Mutations in a helical minibinder against holo-[acyl-carrier-protein] synthase

The starting design was a 70-residue minibinder that laid two helices and their connecting loop against holo-[acyl-carrier-protein] synthase from Phoenicibacter congonensis.

Target sequence: MQEVVDQALSIHTNSEKLGLGVDVVGIEHFKTICKRTPSFTKKMFSAAEITYANKKAEPEIHLAARFAAKEAVLKALGVGFAKGVGYRDVEVKVDKSGMPRALLYNEAQKIAEKLGVTDIPISISHTKTEAVCVAIAITKASIEAKEKTKVAANEVTEQFKALRKGL

Starting design: MKKEIKLSKKARKRFDEAADKLEEALVIAAEQLEEYNVYNPKSYFAKMLIGFLVELLKLKKRLIKEQEKQ

Structure prediction before any mutation:
Amino acid sequence: MQEVVDQALSIHTNSEKLGLGVDVVGIEHFKTICKRTPSFTKKMFSAAEITYANKKAEPEIHLAARFAAKEAVLKALGVGFAKGVGYRDVEVKVDKSGMPRALLYNEAQKIAEKLGVTDIPISISHTKTEAVCVAIAITKASIEAKEKTKVAANEVTEQFKALRKGL
Amino acid sequence: MKKEIKLSKKARKRFDEAADKLEEALVIAAEQLEEYNVYNPKSYFAKMLIGFLVELLKLKKRLIKEQEKQ
């Protein structure tokens, strides 16, 4: 366990942040932010995102999930909000197949284009209490190799299990 | 000498459920890297493990704080 944690932290400190973002949002904490700041929802979400969430039994779960997605996408791009990038620079849209997709605008779009990002697939999920999202920034450079990845993907599950035992 | 703050049974369940969902999302992301035929996928997997660790540690910290209010 300690060796795996040390290795993971070493990689994080020695490599760029570009390529992947992960975020977990507490749903009740998110609700509290929305209540404390009445304009928060309109500032952070597009009308389409708000409309989508309002069709659901618990709209705030879906808004919290979109908030997690915006955080994850910006992390995948290696950016903080200090560079004039806001939450509305990232919009989550559900495509015809029902899959969520990230759309970029404004400064986030410019940064992604400069970095050669061609797509940002996202995975969104939630429990009754937490929303989670993972985002991957796919670049032109990242798609040139022909290495087989299936074996590595299967092994990652075992590494997640090992990390969880220490938590 | 050492202090260890543990999650209550209820908080542990919340933590594990969130960890399950995060793990599921990361497995899907790993499959998408394969679908996109990404080179050097090991660096993405390392970042997945770091993100998993960091976000779950943040969650654990928040849950400990919340259980002190109950």

In the binder's first helix, L22 rested on target V24 and V132, A25 on target V134, and L26 on target F160, while D20 and E23 formed salt bridges with target R164. The loop touched target S142, and the second helix met target F160, L163 and L167. All structures and effects described here were computed from models of the interface, not measured.

The first variant, R14K/L22I/L26A, was predicted to impair binding severely. No reliable pose emerged. Binder R14 had bonded to target T129 and E130, and both leucines had lain against hydrophobic target residues. Reshaping one leucine and truncating the other may have loosened that packing, although no mutation was tested alone.

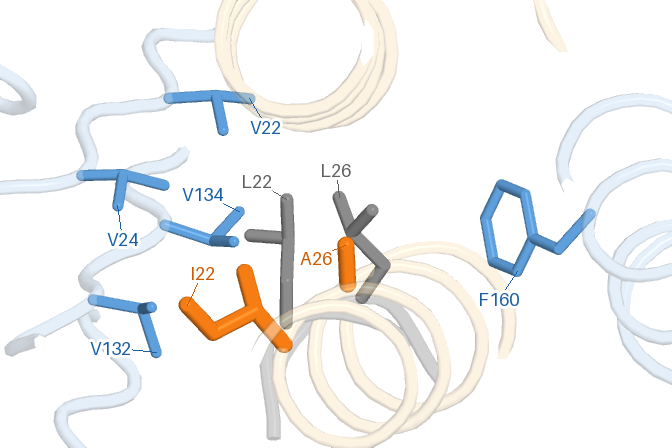
L22I and L26A overlaid on the earlier pose near target V24, V132 and F160, with old side chains gray, new ones orange and target residues blue. Each close-up shows one of several predicted models, with close polar atoms joined by dashes; the description keeps to bonds found in a majority of the models.

L22E/N37D/V38I was far inferior by the score and could not be docked with confidence. Binder N37 had only grazed the target, and V38 had rested on target S142. L22E was the likeliest liability, since a carboxylate beside target V24 and V132 would shed water without gaining a polar partner.

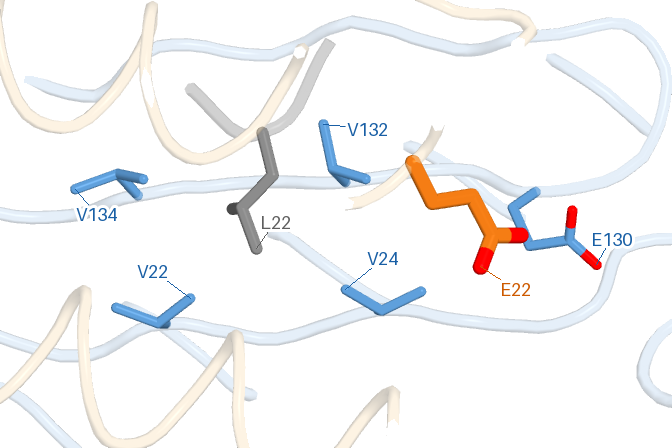
L22E overlaid on the earlier pose near target V22, V24, V132 and V134.

A19W/L26Y/Q32M was expected to reduce affinity sharply, and its placement was uncertain. The original residues had contacted target R164, F160 and P121, respectively. Large rings at binder positions 19 and 26 may have crowded the target helix bearing F160 and R164.

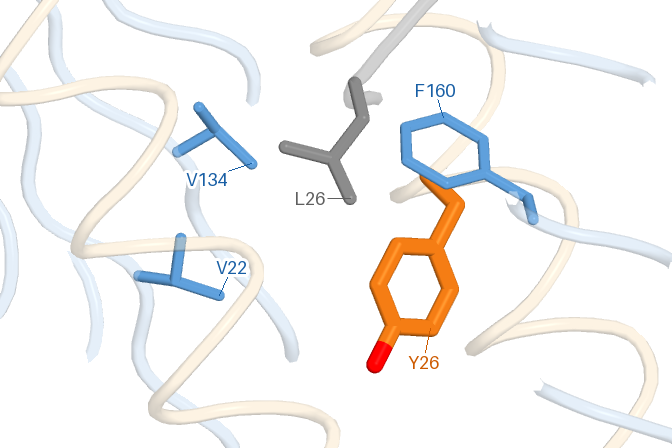
L26Y overlaid on the earlier pose near target V22, V134 and F160.

With E34N/K60Y, binding was predicted to be greatly impaired, and no dependable pose was found. Binder K60 had hydrogen-bonded to the backbone of target L167, whereas E34 had no stable partner. These sparse contacts did not explain so large an effect.

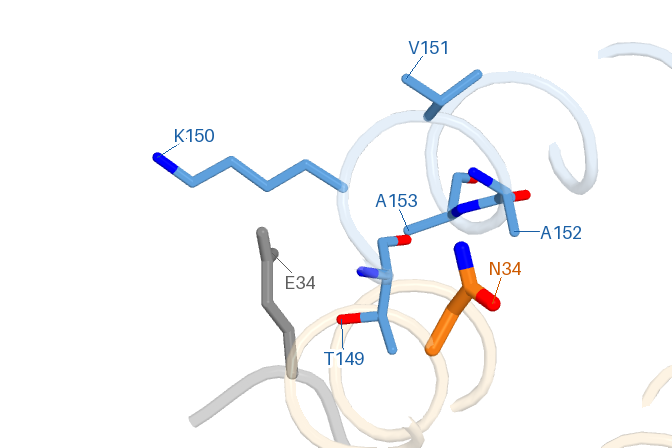
E34N overlaid on the earlier pose near target T149, K150 and V151.

L57K/L59I was inferior by the score. Binder K57 still touched target L167, but set a charged side chain where leucine had matched a hydrophobic neighbor. Position 59 shifted from target E130 to V24, and binder V38 lost its contact with target S142. Either mutation could have been responsible.

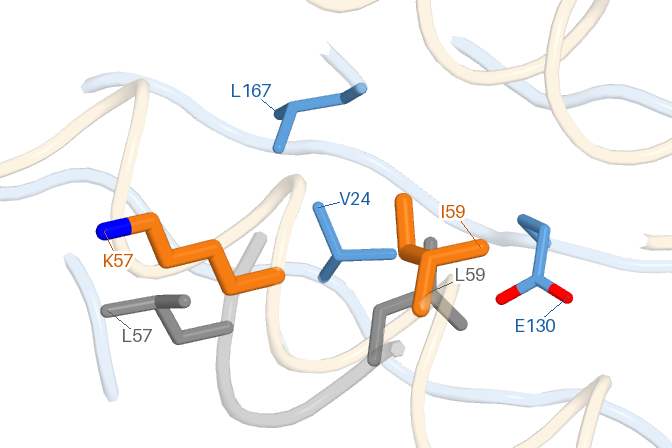
L57K and L59I with target V24, E130 and L167.

A large reduction in affinity was expected for L22M/L56Y, which yielded no trustworthy pose. The binder leucines had covered target V24 and V132 from position 22 and target L167 from position 56. Even a hydrophobic replacement at 22 had again accompanied a large loss, suggesting a need for leucine's shape, though the bulky tyrosine could equally have interfered.

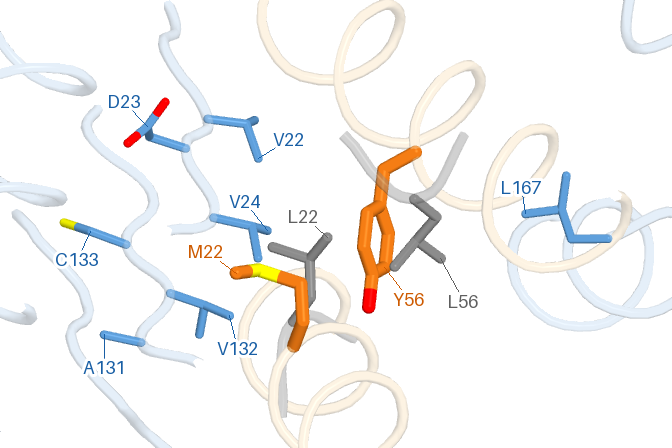
L22M and L56Y overlaid on the earlier pose near target V24, V132 and L167.

A25S/N40V was predicted to improve binding and became the working design. Binder S25 touched target V134 as alanine had. Where N40 had lacked a lasting contact, V40 packed against target L18 and T149 and hydrogen-bonded to T149 through its backbone. Binder V38 also paired with the backbone of target T149, and Y44 bonded to that of target G19. The pattern suggested that a nonpolar side chain helped seat the loop, although N40V was not isolated.

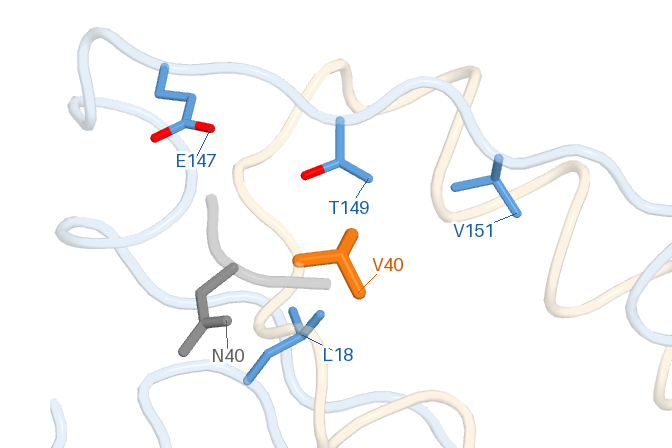
N40V with target L18, E147, T149 and V151.

L49I/G51S was level with the working design by the score. Binder I49 retained leucine's contacts with target V156, Q159 and F160, and S51, like glycine, only skimmed the target. The backbone bond between binder V38 and target T149 disappeared without evident cost.

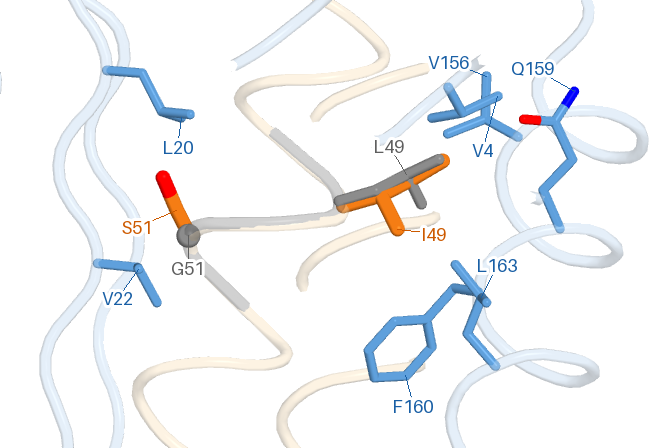
L49I and G51S with target L20, V22, V156, Q159 and F160.

S25H/E34N/K60Y was expected to enhance affinity, and all three mutations entered the working design. Where serine had touched only target V134, binder H25 hydrogen-bonded to target S123 and S125 and packed on I124, V132 and V134 as well. A flat ring with polar nitrogens seemed suited to this mix of hydroxyls and hydrophobic residues. Binder N34 lay against target K150 and V151 and bonded to the V151 backbone, which glutamate had merely approached. Y60 had no persistent contact. E34N/K60Y had fared very poorly in the starting design, so its effect apparently depended on the residues at binder positions 25 and 40.

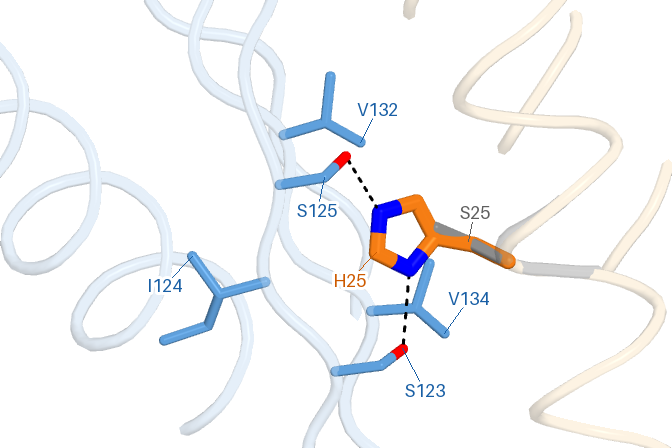
S25H with target S123, I124, S125, V132 and V134.

No appreciable change in binding was predicted for A30V/Q32I. Binder V30 added target V156 to alanine's contacts with V151 and A153, and I32 reached target I136 as well as P121. Binder L33 and N34, however, stopped packing on target V151, which may have offset the gains.

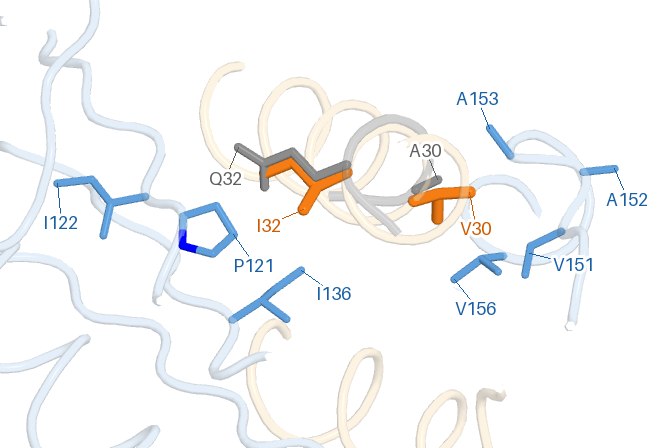
A30V and Q32I with target P121, I136, V151, A153 and V156.

H25Y/L53M was predicted to impair binding. Binder Y25 still covered target V132 and V134, but exchanged histidine's hydrogen bonds to the target serines for bonds to the backbone of I124 and S125. Binder M53 spread from target L167 onto F160, L163 and R164, while binder L49 lost target L163 and I28 lost target S123. The longer side chains may have displaced their neighbors, or tyrosine may have matched the serines less well.

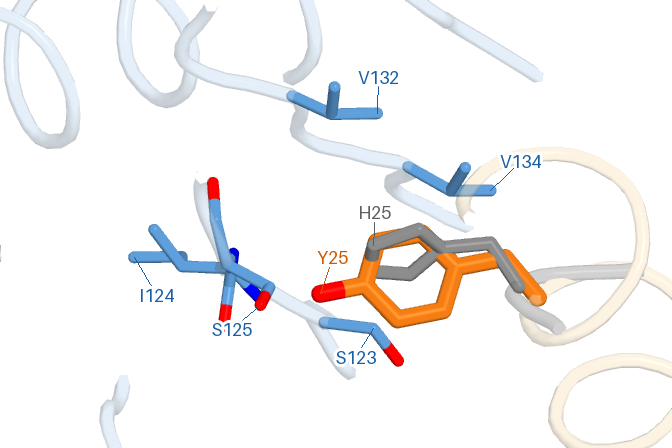
H25Y with target S123, I124, S125, V132 and V134.

R14K/Y36F/L57Q was expected to leave affinity essentially unchanged. Binder K14 lost arginine's hydrogen bond to target T129 and salt bridge to E130. F36 lost the hydrogen bond to target D119 but kept its ring against D119, P121 and I138, and Q57 gave up a marginal contact with target L167. These polar bonds appeared dispensable, which made R14K a less likely cause of the first variant's large loss.

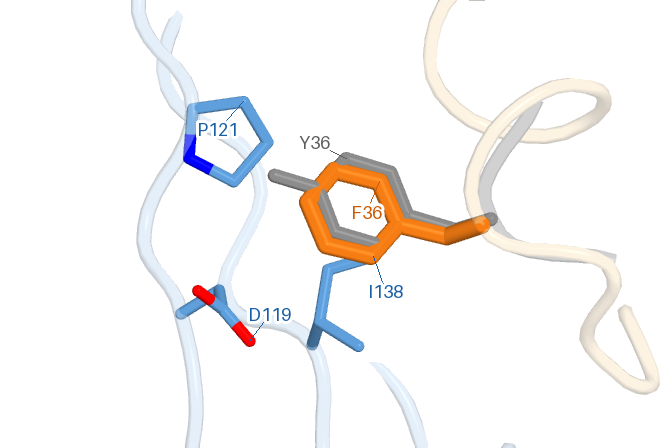
Y36F with target D119, P121 and I138.

By the score, R14E/K21R/F52L was comparable to the working design. Binder E14 still touched target T129, and reversing its charge near target E130 brought no evident penalty. R21 only brushed target T127, on which lysine had rested. L52 lost phenylalanine's reach to target V134 but kept V22 and F160, so an aliphatic side chain apparently sufficed.

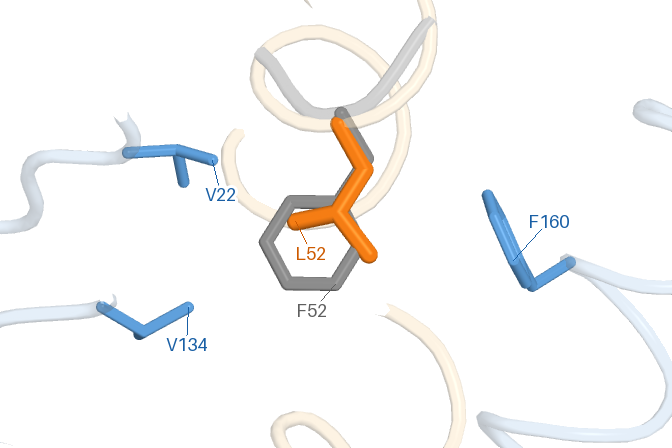
F52L with target V22, V134 and F160.

F15W/I28K was predicted to bind about as well as the working design. The larger ring of binder W15 extended from target L167 to R164, and K28 touched target S123 as isoleucine had. Binder D16 gained a salt bridge to target R164, but the additions brought no net advantage.

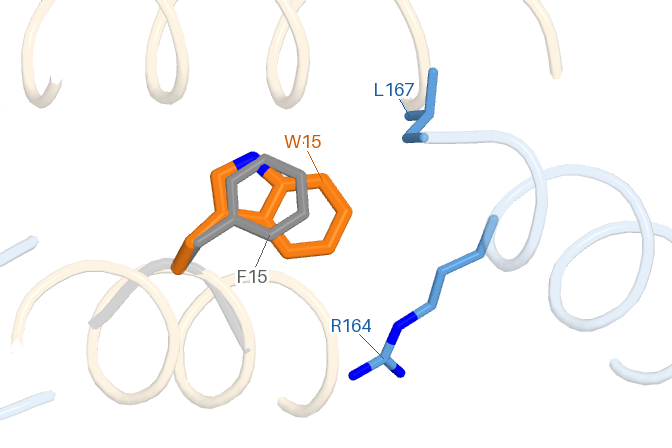
F15W with target R164 and L167.

Affinity was expected to hold steady with R14Q/V40I/K47M. Binder Q14 lost arginine's polar bonds, and M47 remained as peripheral as lysine. I40 reproduced valine's packing on target L18 and T149 and its backbone hydrogen bond, suggesting that either branched hydrophobic residue could seat the loop.

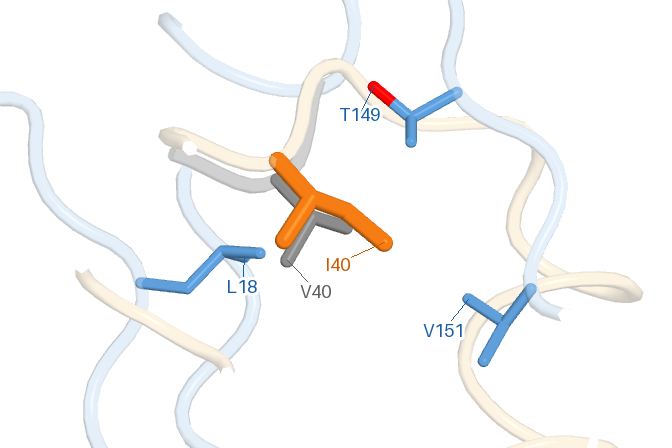
V40I with target L18, T149 and V151.

K3L/A19G was neither superior nor inferior by the score. Binder L3 reached target L167, where lysine had had no regular partner, while G19 gave up most of alanine's contact with target R164. Binder E23 lost its salt bridge to target K161. These changes may have been minor or may have cancelled.

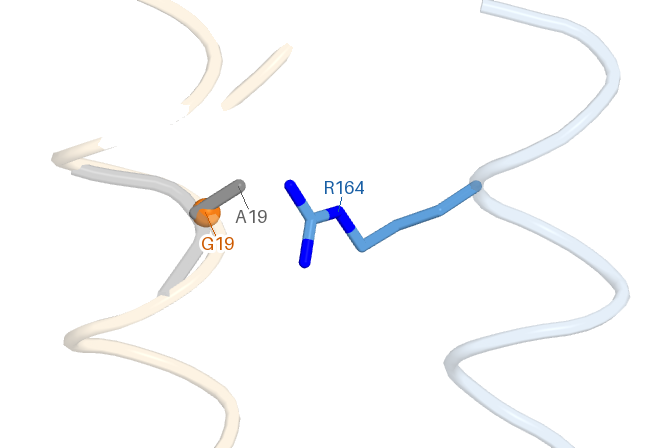
A19G with target R164.

H25R/L26V had little effect on predicted binding. Binder R25 kept the hydrogen bonds to target S123 and S125, though it no longer packed on I124 or V132. V26 retained target V156 but withdrew from T157 and F160. Together with the H25Y variant, this suggested that bonding to both serines mattered more at position 25 than broad coverage.

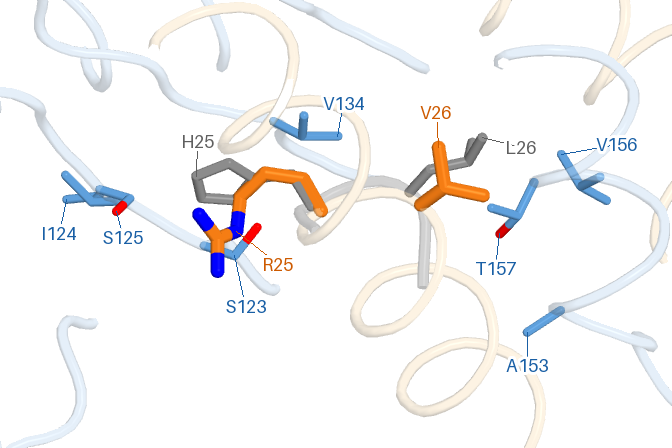
H25R and L26V with target S123, S125, V134, V156, T157 and F160.

E23M/F52Y was likewise expected to give similar affinity. Binder M23 forfeited glutamate's salt bridges to target K161 and R164, and Y52 left target V22 and V134, so that both packed only on target F160. Binder L22 and L26 moved onto those two valines, respectively, which may have compensated.

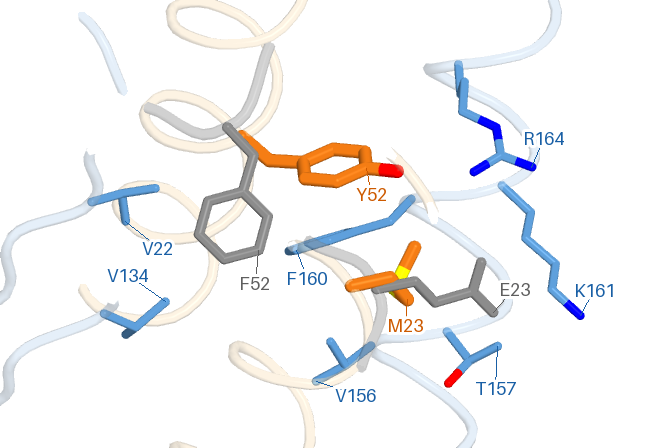
E23M and F52Y with target V22, V134, F160, K161 and R164.

The best design overall was therefore the working design carrying A25H, E34N, N40V and K60Y relative to the start. It was far superior to the starting design by the score, and its interface was predicted with confidence.

Final design: MKKEIKLSKKARKRFDEAADKLEEHLVIAAEQLNEYNVYVPKSYFAKMLIGFLVELLKLYKRLIKEQEKQ

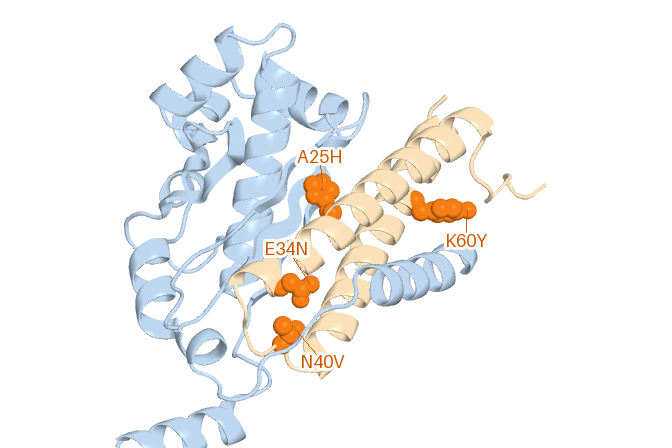
The whole final complex, with the target pale blue, the binder pale orange and side chains that differ from the start shown as orange spheres.

The predictions favored a hydrophobic core over target V22, V24, V132, V134 and F160, supplied by binder L22, L26 and F52. Leucine was the safest choice at 22, and medium aliphatic residues suited 26, while 52 also accepted leucine or tyrosine. Beside this core, the models favored a residue at binder position 25 able to hydrogen-bond to target S123 and S125, such as histidine or arginine. In the loop they favored valine or isoleucine at 40, against target L18 and T149, with N34 nearby bonding to the backbone of target V151. Individual salt bridges from binder positions 14 and 23 appeared optional, and extra hydrophobic bulk at 15, 30 and 32 gave no net gain.

The predictions argued against replacing binder L22, especially with a charged residue, and against alanine or tyrosine at 26. Tryptophan at 19, tyrosine at 56, and the pairs H25Y/L53M and L57K/L59I were also disfavored. Because every variant combined mutations, these preferences remained inferences, and E34N/K60Y showed that the same changes could fare differently in another sequence background.